# Side-chain replacements in an antibody against a Ferrovibrio heavy metal-associated domain

The surface covered by the antibody ran across the strands of the target, a heavy metal-associated domain-containing protein from Ferrovibrio, and onto adjoining loops and a helix. It combined acidic, basic and nonpolar side chains with exposed backbone.

Target sequence: MYVLSIEGMTCEACKRAISTAIGLAAPGIPFEVDLARNQVRFNALPTTAQATVRNAIRDAGYGILETGSR

Starting antibody Fv: VH: QVHLVQSGSELKKPGASVKVSCKASGYTFTEYAMKWVRQAPGQGLEWMGWIDPEDGYTAYAQGFTGRFVFSLDTSVDTAFLEISSLKTEDTGIYYCATIYVEDDDDDEDVERQTSVWGRGTLVTVSS VL: QSVLTQPPSASGTPGQSVNISCSGSSSLIRNNDLYWYQQLPGTAPKLLIYRFTKRPSGVPDRFSGSKSDTSASLAISGLRSEDEADYYCATFDPSIRQNLFGGGTKLTVL

Predicted complex (target, then binder):
């Protein structure tokens, strides 16, 4: 599991923007966006896609407080 | 115990450079973004930007996109702030900080965050 | 331009309650995380409140946060002389990829 703690993701519009950015950056890879925990979670994210996903979130304007595999 | 230990105060002349260090301990350095904050004498806090030790990504606030450079040495868990072409208005205290996520114990209210700050590095730029 | 506005000063007597306000545009307050920091004289800032209302471990519950569409408030009950400090609100604004600080509020305990 690959988990990102997101800074600035506090509303449904934020969740939609982040979901769109990830879907374009990593097509076909399942993920969850959890507003209550300020997290994006991947059951499995290939190492080759990790930087692309982080950059998609940053390019959408959001900060990443913490990254970690769990 | 989570700590950020910053280098000691600096006295410089205009036009010189300075490199402030911030050594992290007590947590996995690459998992948390490092933030930099400036405080001029008698003034409020100013956000300078952040660096992600996971991949070196940097974001600089407006006003800090030129002479200010964040860098890392992950072999010794240390972040750096370098300021080139120092001006007298660069005088101030420079802090490193991180938002540390401490506890994930399944309480329905809980993402527990705290901040960890260095004690600050005073940089004085004077003729 | 994104701005967080705080009163420059506030005061109270020991045992009383004080509120410190932080205002901004509705998009800035409604859509972003909001933090409160305490800076005791001569020390680094310390996080008191994150996500408008949540307290880090070790922060007493006499510090509390609240929000509306255009503002946030830090309440300090049971005021003590050691609460004399500068207080800053802060947020992360995704539109500029930056944190912002309010101008700070100097709290005096009389």
């Amino acid at each position: 599991m690959y988990v990102l703690s997101i800074e600035g993701m506090t509303c449904e519009a934020c969740k939609r923007a982040i979901s769109t950015a990830i879907g374009l950056a990593a097509p076909g890879i399942p993920f969850e966006v959890d507003l209550a925990r300020n997290q994006v979670r991947f059951n499995a994210l290939p190492t080759t896609a990790q930087a692309t996903v982080r950059n998609a979130i940053r390019d959408a304007g959001y900060g990443i407080l913490e990254t970690g595999s769990r | 115990q989570v700590h950020l230990v910053q280098s000691g105060s600096e006295l410089k002349k205009p036009g010189a450079s300075v490199k402030v260090s911030c050594k992290a301990s007590g947590y996995t350095f690459t998992e948390y973004a490092m933030k930099w904050v400036r405080q001029a004498p008698g003034q409020g806090l100013e956000w300078m930007g952040w660096i992600d030790p996971e991949d070196g990504y940097t974001a600089y606030a407006q006003g800090f996109t030129g002479r200010f450079v964040f860098s890392l040495d992950t072999s010794v868990d240390t972040a750096f702030l370098e300021i080139s072409s120092l001006k007298t208005e660069d005088t101030g205290i420079y802090y490193c900080a991180t938002i540390y996520v401490e506890d994930d114990d399944d309480d329905e209210d809980v993402e527990r965050q705290t901040s960890v700050w260095g004690r600050g590095t005073l940089v004085t730029v004077s003729s | 331009q994104s701005v967080l506005t705080q009163p420059p000063s506030a005061s109270g007597t020991p045992g009383q309650s004080v509120n410190i306000s932080c205002s901004g545009s509705s998009s800035l307050i409604r859509n972003n995380d909001l933090y409160w920091y305490q800076q005791l004289p001569g020390t680094a800032p310390k996080l008191l409140i994150y996500r408008f209302t949540k307290r880090p471990s070790g922060v007493p519950d006499r510090f509390s946060g609240s929000k509306s569409d255009t503002s946030a408030s830090l309440a300090i009950s049971g005021l003590r002389s050691e609460d004399e400090a500068d207080y800053y609100c802060a947020t992360f604004d995704p539109s500029i990829r930056q944190n912002l600080f309010g101008g700070g509020t100097k709290l005096t305990v009389l």

Numbering ran sequentially along each chain, without an antibody numbering scheme. All structures were computed, and effects on binding were inferred from those models rather than measured. Each step was compared with the working design, the best so far, and only improvements were carried forward.

## Step 1. Light-chain F92W

Light-chain F92, in CDR-L3, rested against target E7, Y62 and G63. The replacement F92W was expected to raise affinity greatly, and it entered the working design. Tryptophan kept those contacts, reached target G8 and hydrogen-bonded to the backbone of target G61. Glycines leave backbone accessible, which probably suited a broad ring carrying a hydrogen-bond donor.

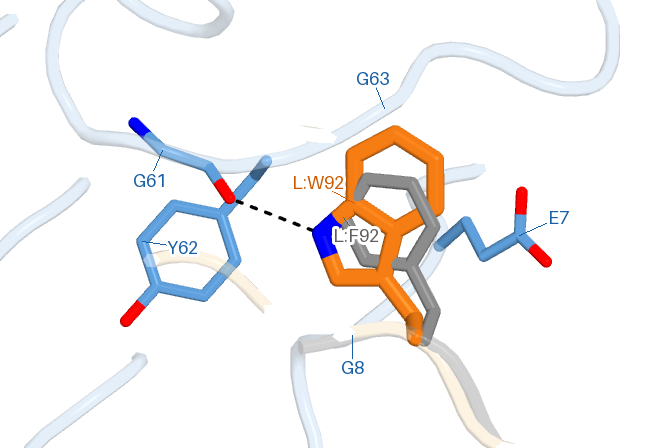
Light-chain F92W beside target E7, G8 and G61 to G63, with the old side chain gray, the new one orange and target residues blue. In every panel, a dashed line is a polar contact in that particular model; the text goes by what most predictions agree on, which may be fewer bonds.

## Step 2. Light-chain W92T

W92T put threonine in place of the tryptophan covering this glycine-rich patch. Predicted affinity went down sharply. No reliable complex emerged, but a short, branched side chain was probably unable to span the patch.

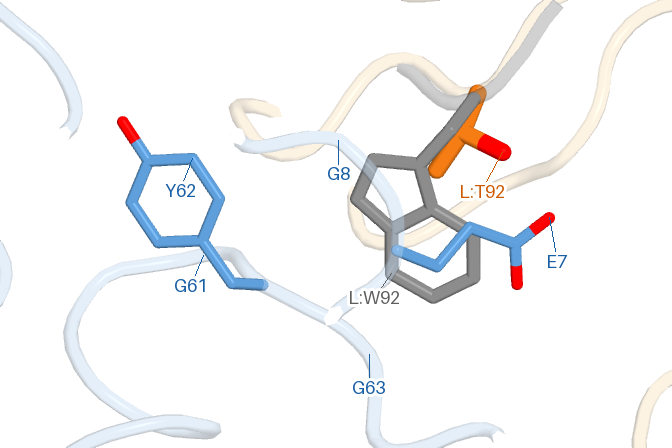
Light-chain W92T near target E7, G8 and G61 to G63, overlaid on the earlier pose.

## Step 3. Heavy-chain Y32F + K35Q and light-chain Y35F

Heavy-chain Y32 lay against target E66 and hydrogen-bonded to it. Target E7 received a salt bridge from heavy-chain K35 and a hydrogen bond from light-chain Y35. For the combined variant, predicted affinity fell far below that of the working design, and the binding pose was uncertain. Removing both hydroxyls and the positive charge plausibly deprived these glutamates of partners, though no single replacement could be blamed.

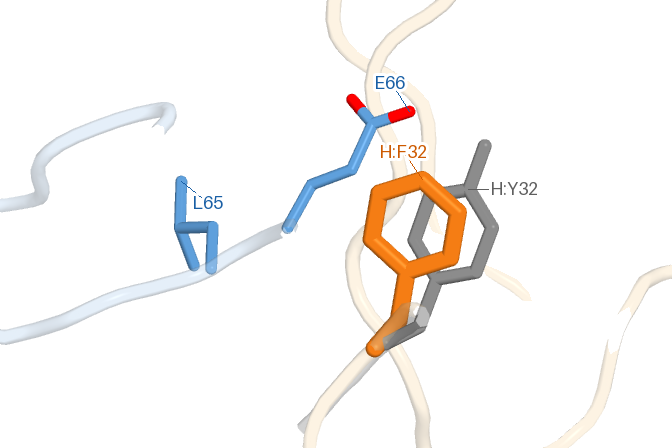
Heavy-chain Y32F near target L65 and E66, overlaid on the earlier pose.

## Step 4. Heavy-chain D55N + Y57N + V110F

In CDR-H2, D55 formed salt bridges with target R54 and R58, and Y57 leaned on R58. Heavy-chain V110 had no consistent contact. With these replacements, the working design was predicted to remain much the better binder. The variant could not be placed confidently. Losing a charge and a ring beside the helical arginines was a plausible cause, although F110 may have contributed.

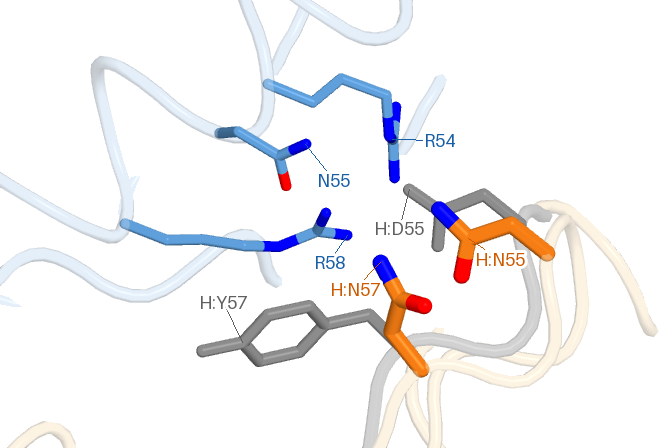
Heavy-chain D55N + Y57N near target R54, N55 and R58, overlaid on the earlier pose.

## Step 5. Light-chain R51Y

Light-chain R51, in CDR-L2, hydrogen-bonded to the backbone of target L35 and pressed against target N38. Under R51Y, modelled affinity moved steeply downward. Tyrosine still touched N38 but lost the backbone bond, suggesting that arginine's reach and donor groups mattered more than bulk.

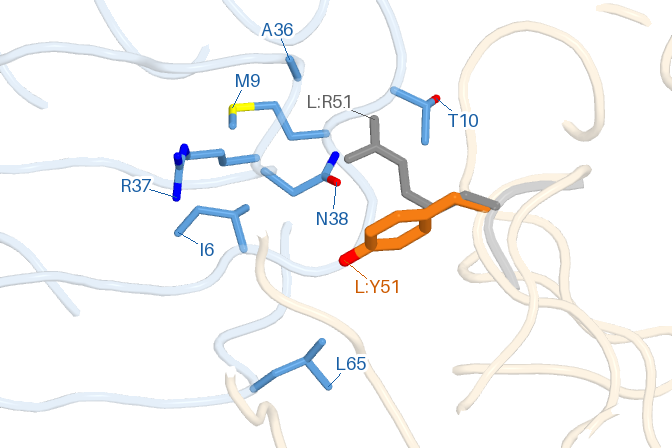
Light-chain R51Y among target residues including A36, R37 and N38.

## Step 6. Heavy-chain K35R + W50D and light-chain N31F

Heavy-chain K35 paired with target E7, heavy-chain W50 contacted target R58, and light-chain N31 made a backbone hydrogen bond with target T10. Together, the replacements were expected to lower affinity. R35 kept the salt bridge, while F31 kept the backbone bond and reached target C11. D50, however, gave up the aromatic contact and brought negative charge close to E7, the likeliest liability of the three.

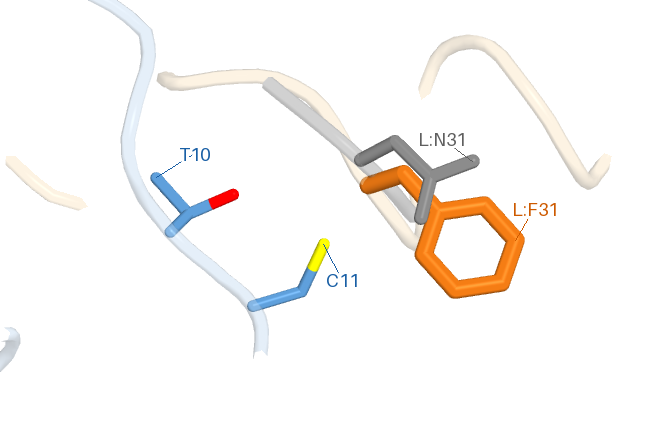
Light-chain N31F beside target T10 and C11.

## Step 7. Light-chain R51P

R51P introduced proline where arginine met target L35 and N38. Computed affinity went down markedly, and no dependable pose was found. Like tyrosine, proline lacked the long, flexible donor that this position seemed to need, and it may also have strained the loop.

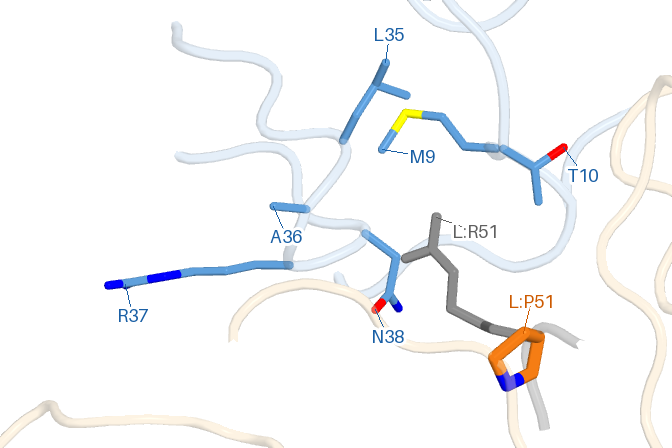
Light-chain R51P near target L35 to N38, overlaid on the earlier pose.

## Step 8. Heavy-chain D52N and light-chain Y35V + R51H

Heavy-chain D52 formed salt bridges with target R54 and R58, light-chain Y35 bonded to target E7, and light-chain R51 reached target L35 and N38. For this variant, predicted affinity fell far below the working design's. Its pose was unresolved, so the effects of neutralizing the aspartate, removing the hydroxyl and shortening the arginine could not be separated.

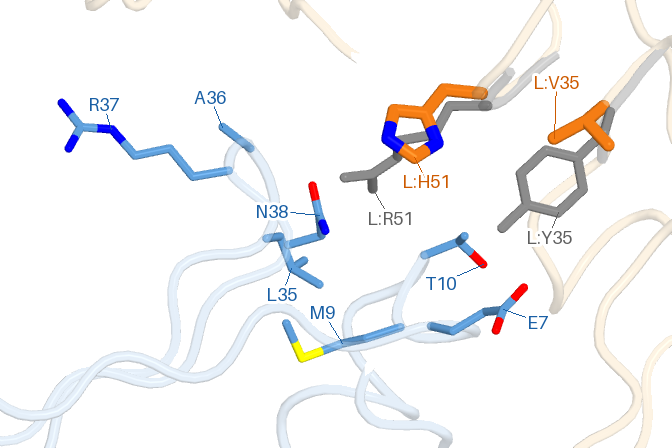
Light-chain Y35V + R51H near target E7 and L35 to N38, overlaid on the earlier pose.

## Step 9. Heavy-chain Y57Q

Heavy-chain Y57 lay against target R58. Against Y57Q, the working design was predicted to be the better binder by a wide margin. Glutamine still touched R58 and added a hydrogen bond to target N55, while heavy-chain E54 lost contact with target R54. These changes hardly explained so large a loss, but an aromatic face may have suited arginine better than an amide did.

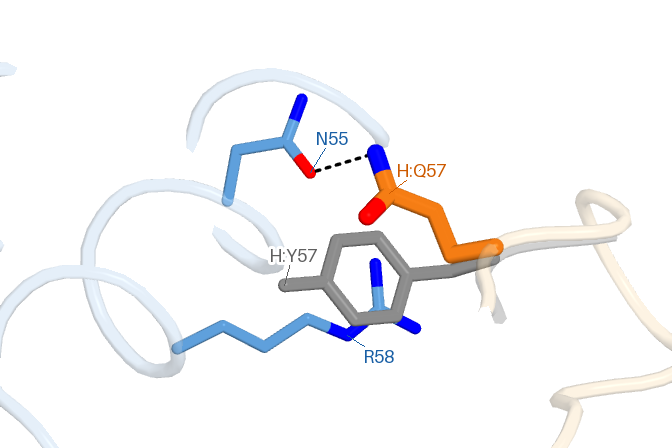
Heavy-chain Y57Q beside target N55 and R58.

## Step 10. Heavy-chain D103Y + E111V

In CDR-H3, D103 had no persistent contact, whereas E111 touched target R37 and hydrogen-bonded to target Q39. Under D103Y + E111V, predicted affinity moved upward, and both were kept. Y103 hydrogen-bonded to target Q39 and E66, and V111 maintained the contact with R37. The pair may have helped by engaging an idle position and reducing the charge of a very acidic loop.

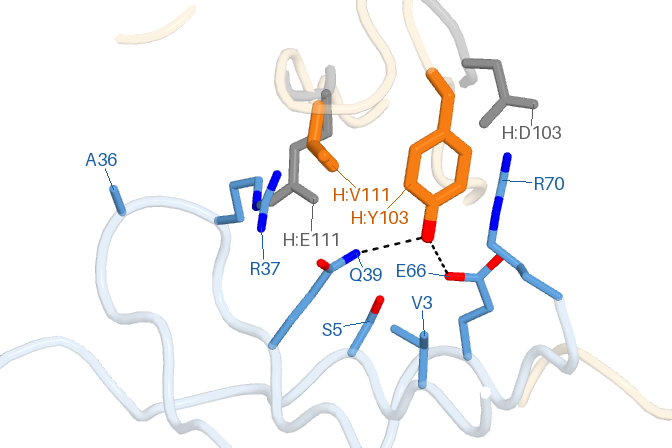
Heavy-chain D103Y + E111V among target residues including R37, Q39, E66 and R70.

## Step 11. Heavy-chain Y32K + E54V + Q113R

Heavy-chain Y32 hydrogen-bonded to target E66, heavy-chain E54 rested on target R54 and T67, and heavy-chain Q113 only grazed target N38 and L65. The replacements were expected to raise affinity, and all joined the working design. K32 formed a salt bridge with E66, V54 preserved its predecessor's contacts, and R113 bonded to N38 while lying against L65. Charge pairing and longer reach probably helped, though neither was tested alone.

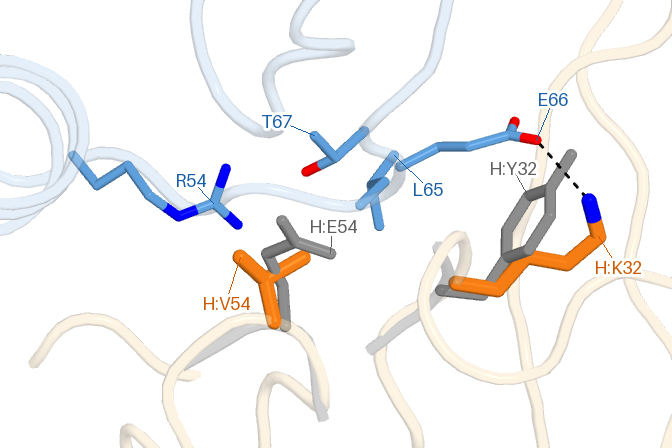
Heavy-chain Y32K + E54V beside target R54, L65, E66 and T67.

## Step 12. Heavy-chain V54F

Heavy-chain V54 sat against target R54 and T67. Under V54F, predicted affinity held roughly steady, so valine stayed. Phenylalanine additionally reached target Y2, suggesting that the site had room for a ring but little to gain from one.

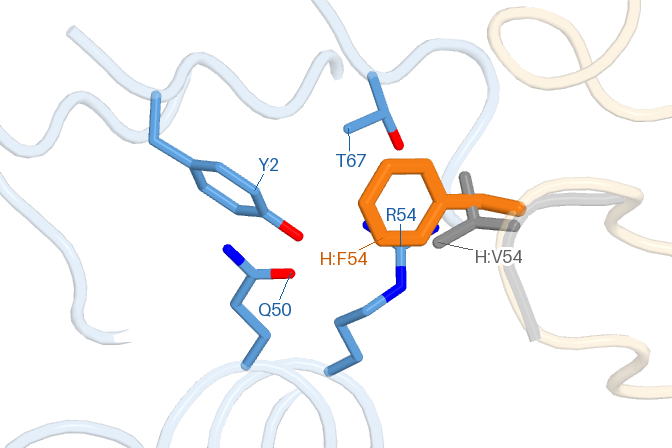
Heavy-chain V54F beside target Y2, Q50, R54 and T67.

## Step 13. Heavy-chain E108P

Heavy-chain E108, in CDR-H3, made no lasting contact. For the E108P variant, modelled affinity stayed about level, and the working design was unchanged. Proline merely brushed target R37, consistent with a peripheral position.

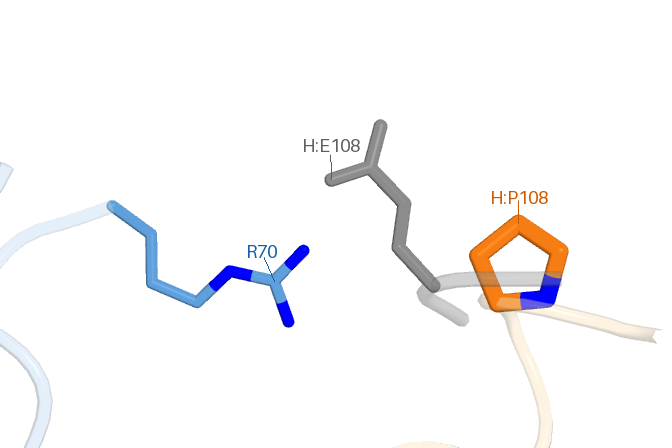
Heavy-chain E108P with target R70.

## Step 14. Heavy-chain E108W and light-chain W92Q

Heavy-chain E108 remained unengaged, while light-chain W92 covered target E7, G8 and G61 to G63. The working design was predicted to bind better than this variant. W108 found no stable partner, Q92 retained only E7, and light-chain N31 lost contact with target T10 and C11. As with threonine, loss of the ring at light-chain 92 was the probable cause.

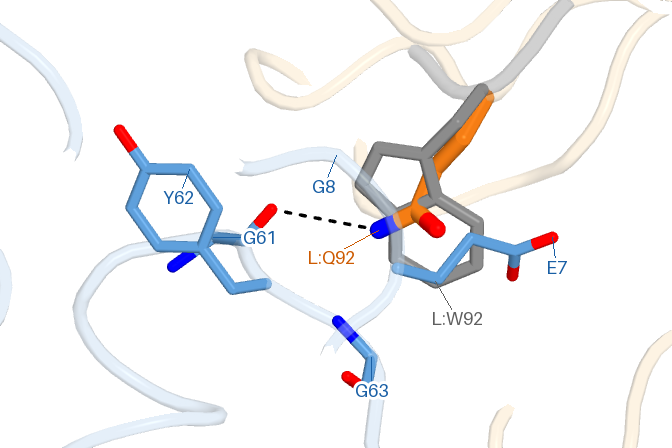
Light-chain W92Q beside target E7, G8 and G61 to G63.

## Step 15. Heavy-chain D52E and light-chain Y35F + N99D

Heavy-chain D52 paired with target R54 and R58, while light-chain Y35 and N99 both hydrogen-bonded to target E7. Under these replacements, computed affinity moved downward. E52 paired only with R58, F35 lost steady contact, and D99 placed a like charge beside E7. Any of these changes could have contributed.

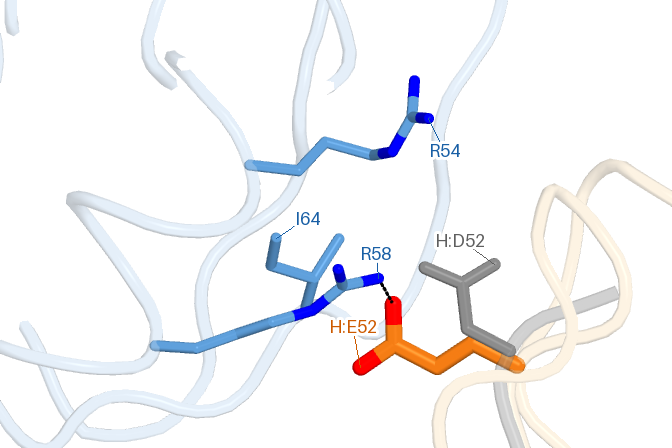
Heavy-chain D52E beside target R54, R58 and I64.

## The resulting design and the target's preferences

The best design came from step 11 and carried light-chain F92W with heavy-chain Y32K + E54V + D103Y + E111V + Q113R. It had a confidently modelled interface and was predicted to bind far better than the starting antibody.

Final sequence: VH: QVHLVQSGSELKKPGASVKVSCKASGYTFTEKAMKWVRQAPGQGLEWMGWIDPVDGYTAYAQGFTGRFVFSLDTSVDTAFLEISSLKTEDTGIYYCATIYVEYDDDDEDVVRRTSVWGRGTLVTVSS VL: QSVLTQPPSASGTPGQSVNISCSGSSSLIRNNDLYWYQQLPGTAPKLLIYRFTKRPSGVPDRFSGSKSDTSASLAISGLRSEDEADYYCATWDPSIRQNLFGGGTKLTVL

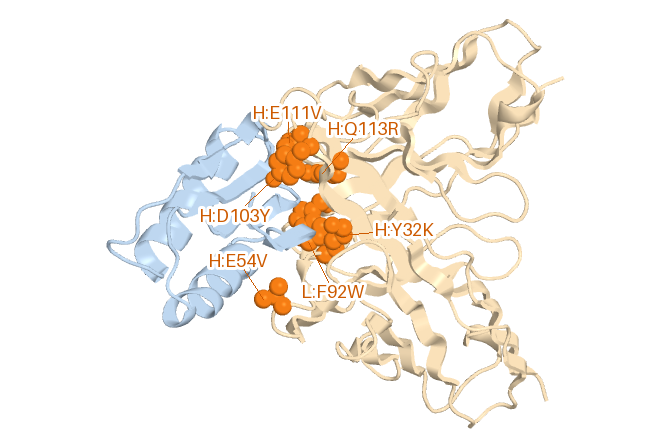
The final complex, with the target pale blue, the antibody pale orange and side chains differing from the start as orange spheres.

Single replacements gave the clearest guidance. The predictions favored tryptophan at light-chain 92 over the target's glycine-rich patch, arginine at light-chain 51 reaching target L35 to N38, and tyrosine at heavy-chain 57 against target R58.

Grouped replacements suggested the rest. Target E7 was best served by a cation at heavy-chain 35 and neutral donors at light-chain 35 and 99, and target R54 and R58 by aspartates at heavy-chain 52 and 55. In the heavy chain, the models also favored K32 near target E66, Y103 with V111 near target Q39 and R37, and R113 near target N38 and L65, while positions 54 and 108 tolerated the alternatives tried alone. They disfavored adding acids beside target E7, removing its donors, and exchanging the contacting aromatic rings at light-chain 92 and heavy-chain 50 and 57 for smaller polar side chains.